# Mutating a minibinder against an EFG domain protein

Our target is an elongation factor EFG domain-containing protein from Variovorax.

Target sequence: MFAEDPLIKYPLRQSLLPGAEGLAVFAQRGPVDWLSRPDQYMFICEGRGGRIYAANEVALEEAQQLIRDAHGDQVVSRDPEIHTFVDPELDALVEPIMFLRLKSPRAYATVLRDELDRRRADVREEDLQRHDVVIRAEVRLADLMGYAKAALQMSNGSAVIWNWLLRYGMA

Starting binder: NDDDDGEPEIFTLYLRRRDDPAISLLAEVLVRSGRRLARIVARLRRAGYDVRFEDEPAAEAYLARAR

This is the structural model for those sequences.
Amino acid sequence: MFAEDPLIKYPLRQSLLPGAEGLAVFAQRGPVDWLSRPDQYMFICEGRGGRIYAANEVALEEAQQLIRDAHGDQVVSRDPEIHTFVDPELDALVEPIMFLRLKSPRAYATVLRDELDRRRADVREEDLQRHDVVIRAEVRLADLMGYAKAALQMSNGSAVIWNWLLRYGMA
Amino acid sequence: NDDDDGEPEIFTLYLRRRDDPAISLLAEVLVRSGRRLARIVARLRRAGYDVRFEDEPAAEAYLARAR
Repeated sequence: MFAEDPLIKYPLRQSLLPGAEGLAVFAQRGPVDWLSRPDQYMFICEGRGGRIYAANEVALEEAQQLIRDAHGDQVVSRDPEIHTFVDPELDALVEPIMFLRLKSPRAYATVLRDELDRRRADVREEDLQRHDVVIRAEVRLADLMGYAKAALQMSNGSAVIWNWLLRYGMA
Repeated sequence: NDDDDGEPEIFTLYLRRRDDPAISLLAEVLVRSGRRLARIVARLRRAGYDVRFEDEPAAEAYLARAR
């Protein structure tokens, strides 16, 4: 039922409100095409303001930067929220489960893997090559928040991460 | 059963885990009765979530119809 929502592919969402002289930003309702990249994020004017719908944390950060560059103080952001729902068949909360692919110099494999384990990631593959490691995992979006930044810090800027929504599931 | 006979209603919940309140969840709930809404909220609170309704007056009115 909720799974047929066209916005379901954007599990990370952030409400935006009018700031100083900001009412004009939200004057036209609906999707704002020039502030949207549909494979990554959408900005939609709705209610008394608007909302960013983002595929992942990096996409949300990109959308935030684009909106900040365009509108500055005219927009006030609320905290990001992870979209979930109560599945009527399971009668239980279901959350976004993300697929993650990480590539890094091999020297950082242990520290990057340990952080994923601490975040309760289900590591499906760890491919140790001569100079690199590639890790593939499934992880709750709630547990993945902040990992991209942590991974960059732990790898001296060298880790590269890709992630996308895999499914909604029970924790 | 009142849960199955009513028109469907969607409520939005803001959830935070009491042991990890930095992460905010937004949960959509489809229900057909106030009794079922109350049961879901109670279940979430027992699971360790702080539960707040997006529209408290609407939720309170809907829950009151269960009596």

Every structure and change in binding here is a computed prediction, with nothing measured at the bench.

## The binder's first and second strands

We begin with Y14K, on the binder's first strand, and it comes out ahead in the prediction. Tyr14 rests against the target's Glu81, whereas the lysine finds no steady partner. A positive charge may suit this acidic neighborhood, but the contacts don't explain the gain. This variant becomes the incumbent, the best design so far, on which we build and against which we compare.

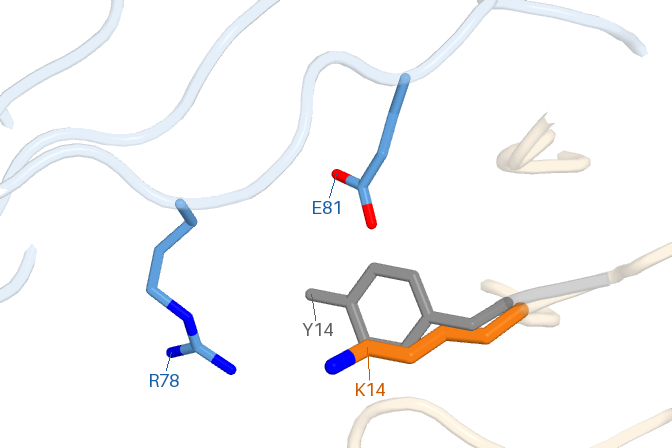
Y14K near the target's Arg78 and Glu81, with the old side chain gray, the new one orange and target residues blue. The close-ups each come from a single predicted structure, whose polar contacts are dashed; a bond that most other predictions lack is treated as absent in the text.

On the second strand, L25A ranks far lower. Leu25 lies against the target's Ile82 and Thr84, while alanine reaches only Ile82. A lone methyl group probably leaves too much of that surface uncovered, and the leucine stays.

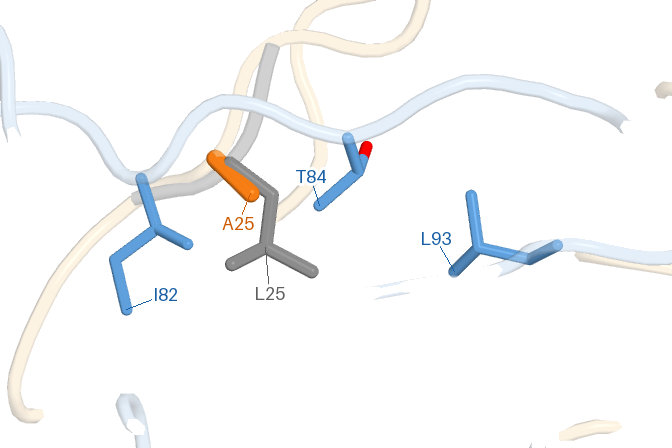
L25A with the target's Ile82, Thr84 and Leu93.

Next door, L26I leaves predicted affinity about where it is. Isoleucine, like leucine, touches the target's Glu81, and the backbone hydrogen bonds to its Ile82 and Thr84 persist. Those bonds pair a binder strand with a target strand and need no particular side chain. In a tie like this, we keep the incumbent.

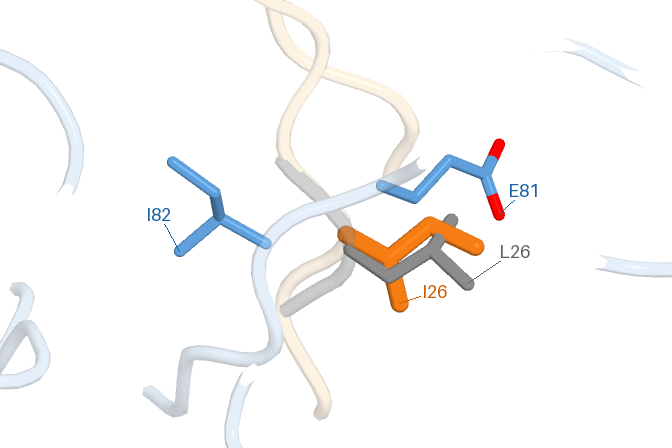
L26I beside the target's Glu81 and Ile82.

Farther along, L30M is predicted to be tolerated, with no gain. Both hydrophobic side chains lean on the target's Phe2, so methionine seems to do the same job.

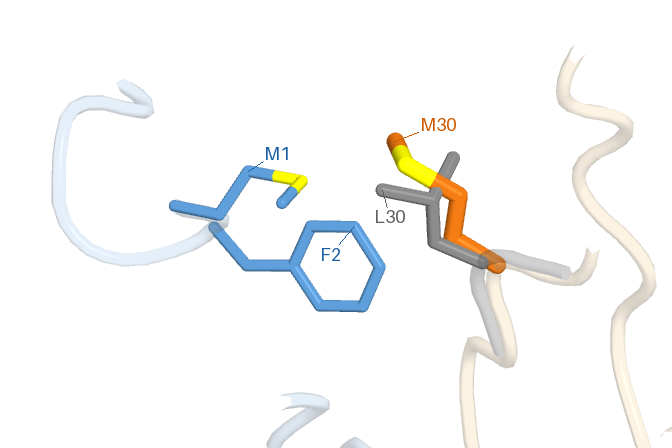
L30M with the target's Met1 and Phe2.

What about L25D? Predicted affinity is far lower. With leucine's contacts to the target's Ile82 and Thr84 at stake, the binder can no longer be placed reliably, so we have no new contacts to read. Burying a carboxylate is costly, and together with the alanine result this suggests a need for nonpolar bulk.

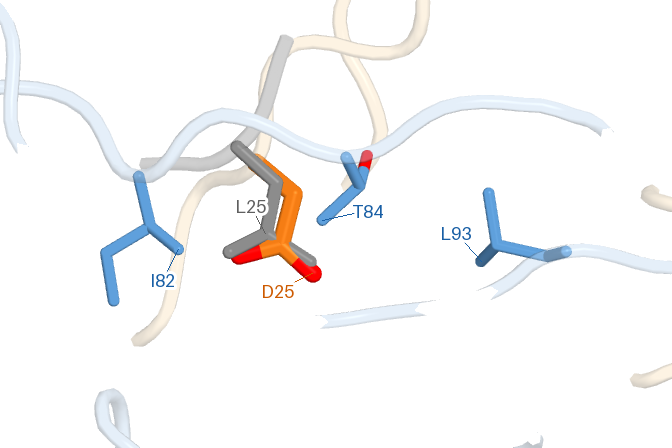
L25D near the target's Ile82, Thr84 and Leu93.

## Around the target's Asp91 and Leu93

In the binder's first helix, R43M ranks level with the incumbent. Arginine lies against the target's Asp91 and hydrogen-bonds to its backbone; methionine only grazes Asp91 and Ala92. That hydrogen bond apparently contributes little.

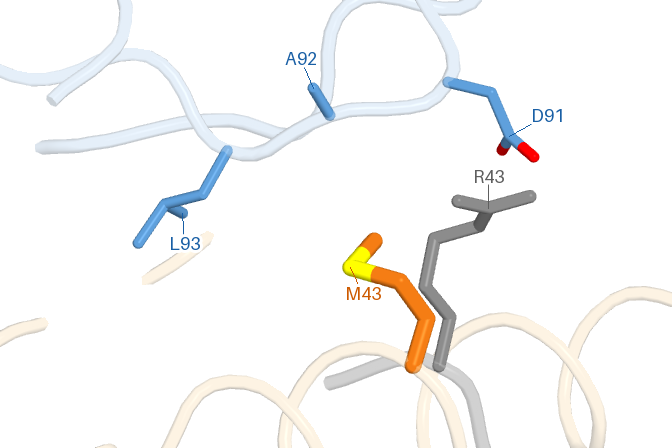
R43M with the target's Asp91, Ala92 and Leu93.

Y49V, on the third strand, is predicted to be severely damaging. The tyrosine ring sits against the target's Leu93, while valine makes no lasting contact. Elsewhere, the binder's Arg16 loses its salt bridge to target Asp79, its Arg17 swaps target Asp143 for Glu95, and its Leu30 leaves target Phe2. In this design, at least, the ring may help seat the whole binder, and we keep it.

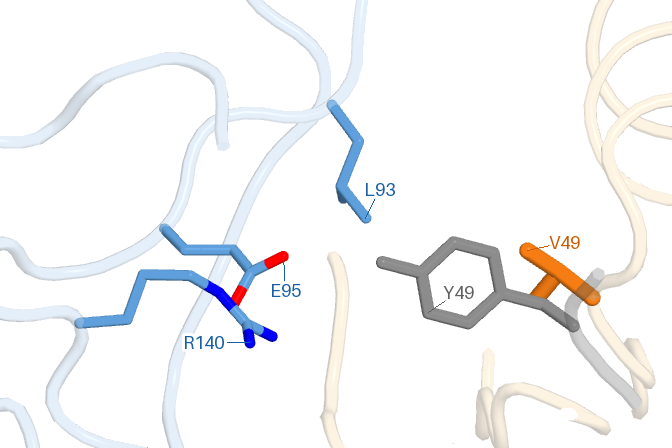
Y49V near the target's Leu93, Glu95 and Arg140.

## The acidic patch at the target's Asp79 and Glu81

Now two mutations arrive together, S24R on the second strand and A47E in the first helix, and the pair is expected to enhance affinity. Ser24 offers only a backbone hydrogen bond to the target's Ile82. Arginine keeps it, lies along the target's Asp79 and Glu81, and forms a salt bridge with Asp79 as the binder's Arg16 gives up its own. Position 47 has no steady target contact before or after. Arginine is thus the likelier contributor, though this variant cannot separate the two. Both enter the incumbent.

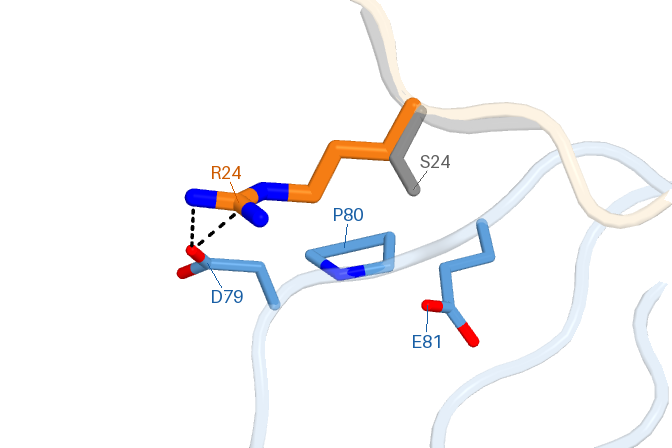
S24R with the target's Asp79, Pro80 and Glu81.

Reverse that charge with R24E, and the design comes out behind in the prediction. The backbone bond survives, but the side-chain contacts with the target's Asp79 and Glu81 disappear. An acid is plausibly repelled by these two, and Arg24 stays.

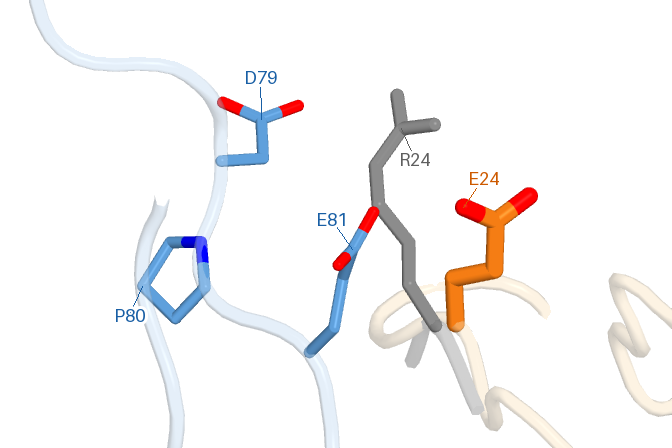
R24E with the target's Asp79, Pro80 and Glu81.

## The binder's first helix and third strand

R43M returns on the updated incumbent, and predicted affinity hardly moves. Here arginine has a salt bridge and a hydrogen bond to the target's Asp91 and touches Ala92, while methionine just brushes both. Even that salt bridge looks dispensable, perhaps because water competes for the charges.

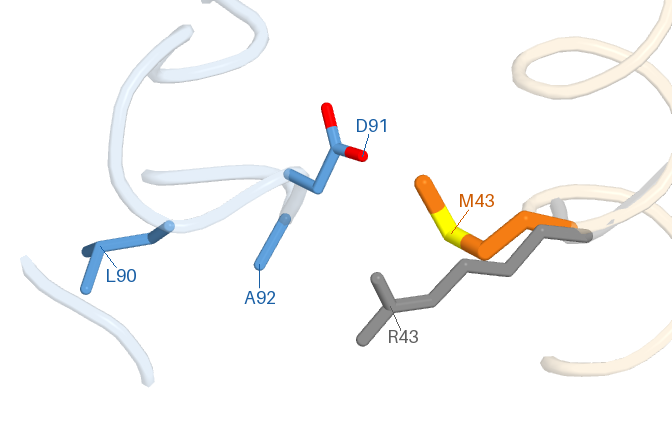
R43M near the target's Leu90, Asp91 and Ala92.

Y49F ranks about the same as the incumbent. Phenylalanine preserves the contact with the target's Leu93, suggesting that the ring matters more than tyrosine's hydroxyl. With nothing gained, Tyr49 remains.

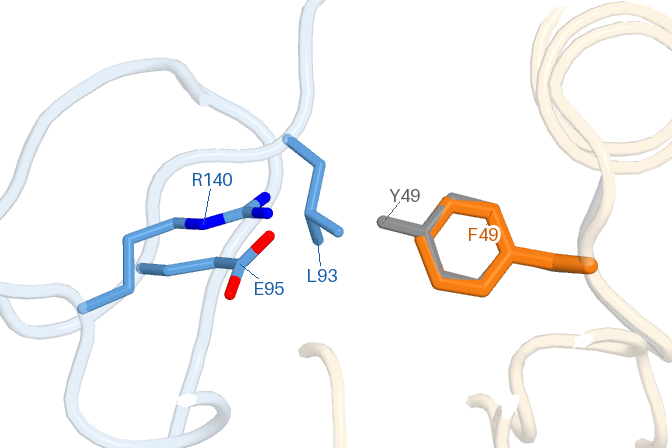
Y49F with the target's Leu93, Glu95 and Arg140.

Pairing I40L in the first helix with E54I in a loop is expected to reduce affinity. Either residue at position 40 meets the target's Val86, and neither at position 54 steadily touches the target. Altered branching or a lost charge could be responsible, but the contacts don't tell us. Neither mutation is kept.

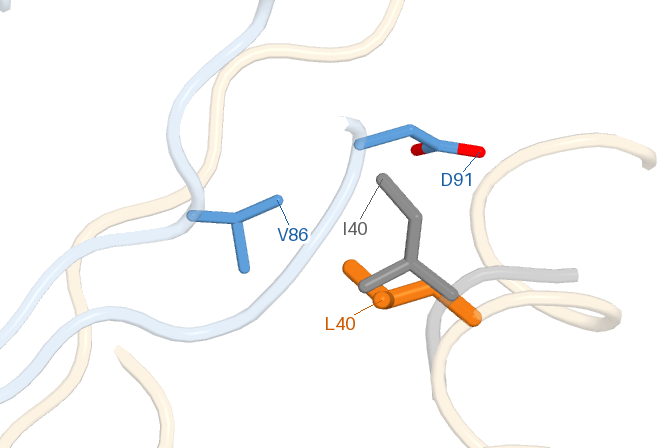
I40L beside the target's Val86 and Asp91.

## The middle of the paired strands

With L26R, the prediction is essentially unchanged. Arginine retains leucine's backbone bonds and its contact with the target's Glu81, and both it and the binder's Lys14 form salt bridges to that glutamate. But it also approaches the target's Arg51, so repulsion may cancel the attraction. The incumbent stands.

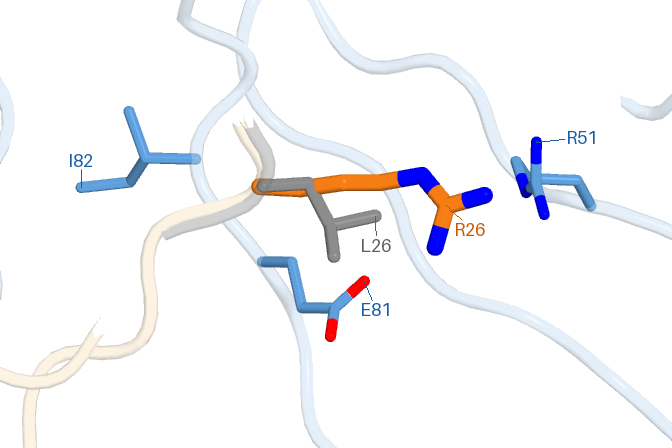
L26R with the target's Arg51, Glu81 and Ile82.

At the same position, L26Y is predicted to be advantageous. Leucine's side chain touches only the target's Glu81. Tyrosine spreads across the target's Arg13, Glu81, Ile82 and His83 and hydrogen-bonds to Arg13 and Arg51, with the strand pairing intact. A broad ring with an uncharged polar tip seems well suited to this mix of charges.

The binder's Glu28 also gains a hydrogen bond to target His83, and its Lys14 bridges to Glu81. That bridge appears in the isoleucine and arginine ties too, so it is unlikely to explain the gain alone. Tyr26 joins the incumbent.

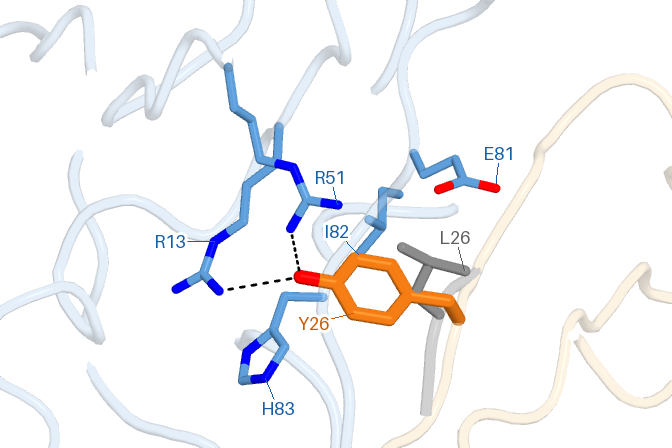
L26Y among the target's Arg13, Arg51, Glu81, Ile82 and His83.

## From the second strand to the target's Leu93

Now combine R24N with Y49V: this variant ranks about level with the incumbent. Asn24 gives up the salt bridge to the target's Asp79, but still touches Glu81 and adds a hydrogen bond to the backbone of Pro80. Val49 scarcely reaches the target's Leu93.

Remember that Y49V alone ranks far lower in an earlier design. Asn24 may compensate, or mutations adopted since, such as L26Y, may make the ring at position 49 less necessary. We can't tell which, and the pair is not carried forward.

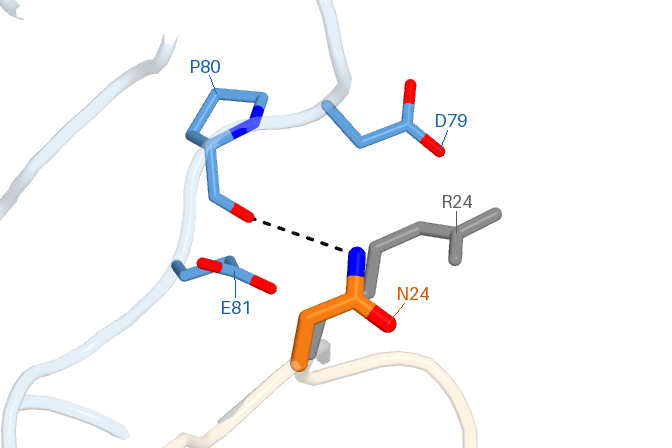
R24N with the target's Asp79, Pro80 and Glu81.

For A27M, on the second strand, predicted affinity is lower. Alanine touches only the target's Thr84, while methionine also reaches Phe85, Val86 and Leu93. Yet the binder's Leu15 loses contact with Leu93, and its Glu28 loses hydrogen bonds to target His83 and the Thr84 backbone. The extra bulk probably pries the paired strands apart locally, so Ala27 stays.

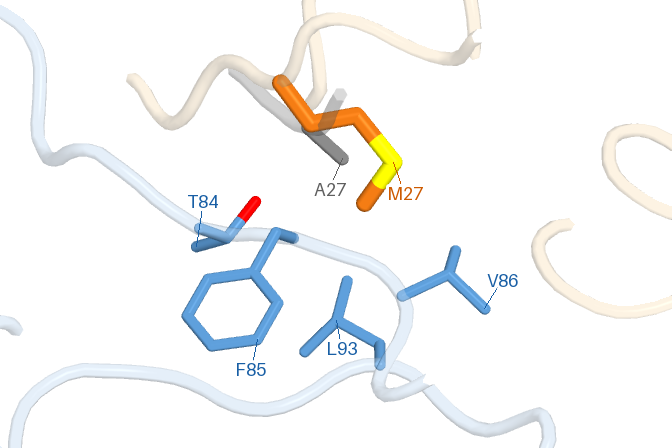
A27M among the target's Thr84, Phe85, Val86 and Leu93.

R43M, now tried alongside Tyr26, is predicted to be neutral. Arginine's hydrogen bond to the target's Asp91 backbone gives way to glancing contacts with Asp91, Ala92 and Leu93. This position again looks peripheral, and the incumbent is unchanged.

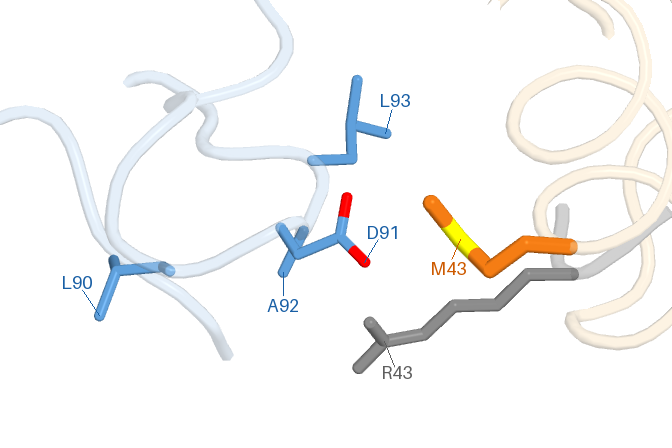
R43M near the target's Leu90, Asp91, Ala92 and Leu93.

## The whole interface

Our best design carries Y14K, S24R, L26Y and A47E. It comes out far ahead of the start in the prediction, with a confidently modelled interface.

Its sequence: NDDDDGEPEIFTLKLRRRDDPAIRLYAEVLVRSGRRLARIVARLRREGYDVRFEDEPAAEAYLARAR

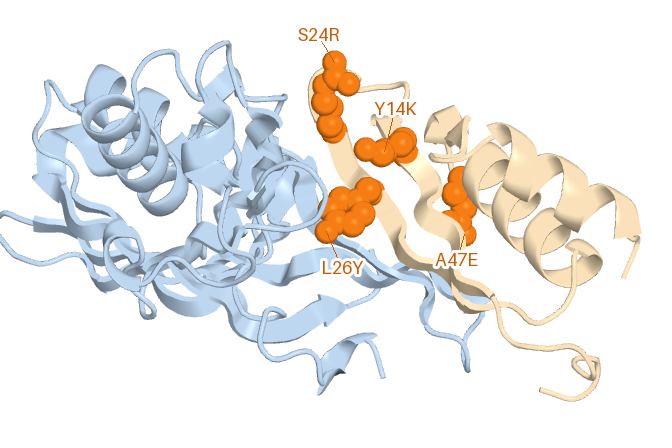
The final complex, with the target pale blue, the binder pale orange and side chains that differ from the start as orange spheres.

So what does this target want? The predictions favor a binder strand, positions 24 to 28, whose backbone pairs with the target's Ile82, Thr84 and Val86. Along it, they prefer arginine over glutamate at 24, facing the target's acids, though asparagine may also serve. They favor a leucine-sized hydrophobe at 25, a tyrosine at 26 to reach the target's Arg13 and Arg51, and a small residue at 27.

Beyond that stretch, an aromatic ring at binder position 49 is the safer way to cover the target's Leu93, although its importance depends on the rest of the design. Lysine is preferred to tyrosine at 14, and positions 30 and 43 accept methionine without benefit. The predictions warn against shrinking Leu25, placing an acid at 24 or 25, combining I40L with E54I, and adding bulk at 27 that gains contacts at the expense of the strand pairing.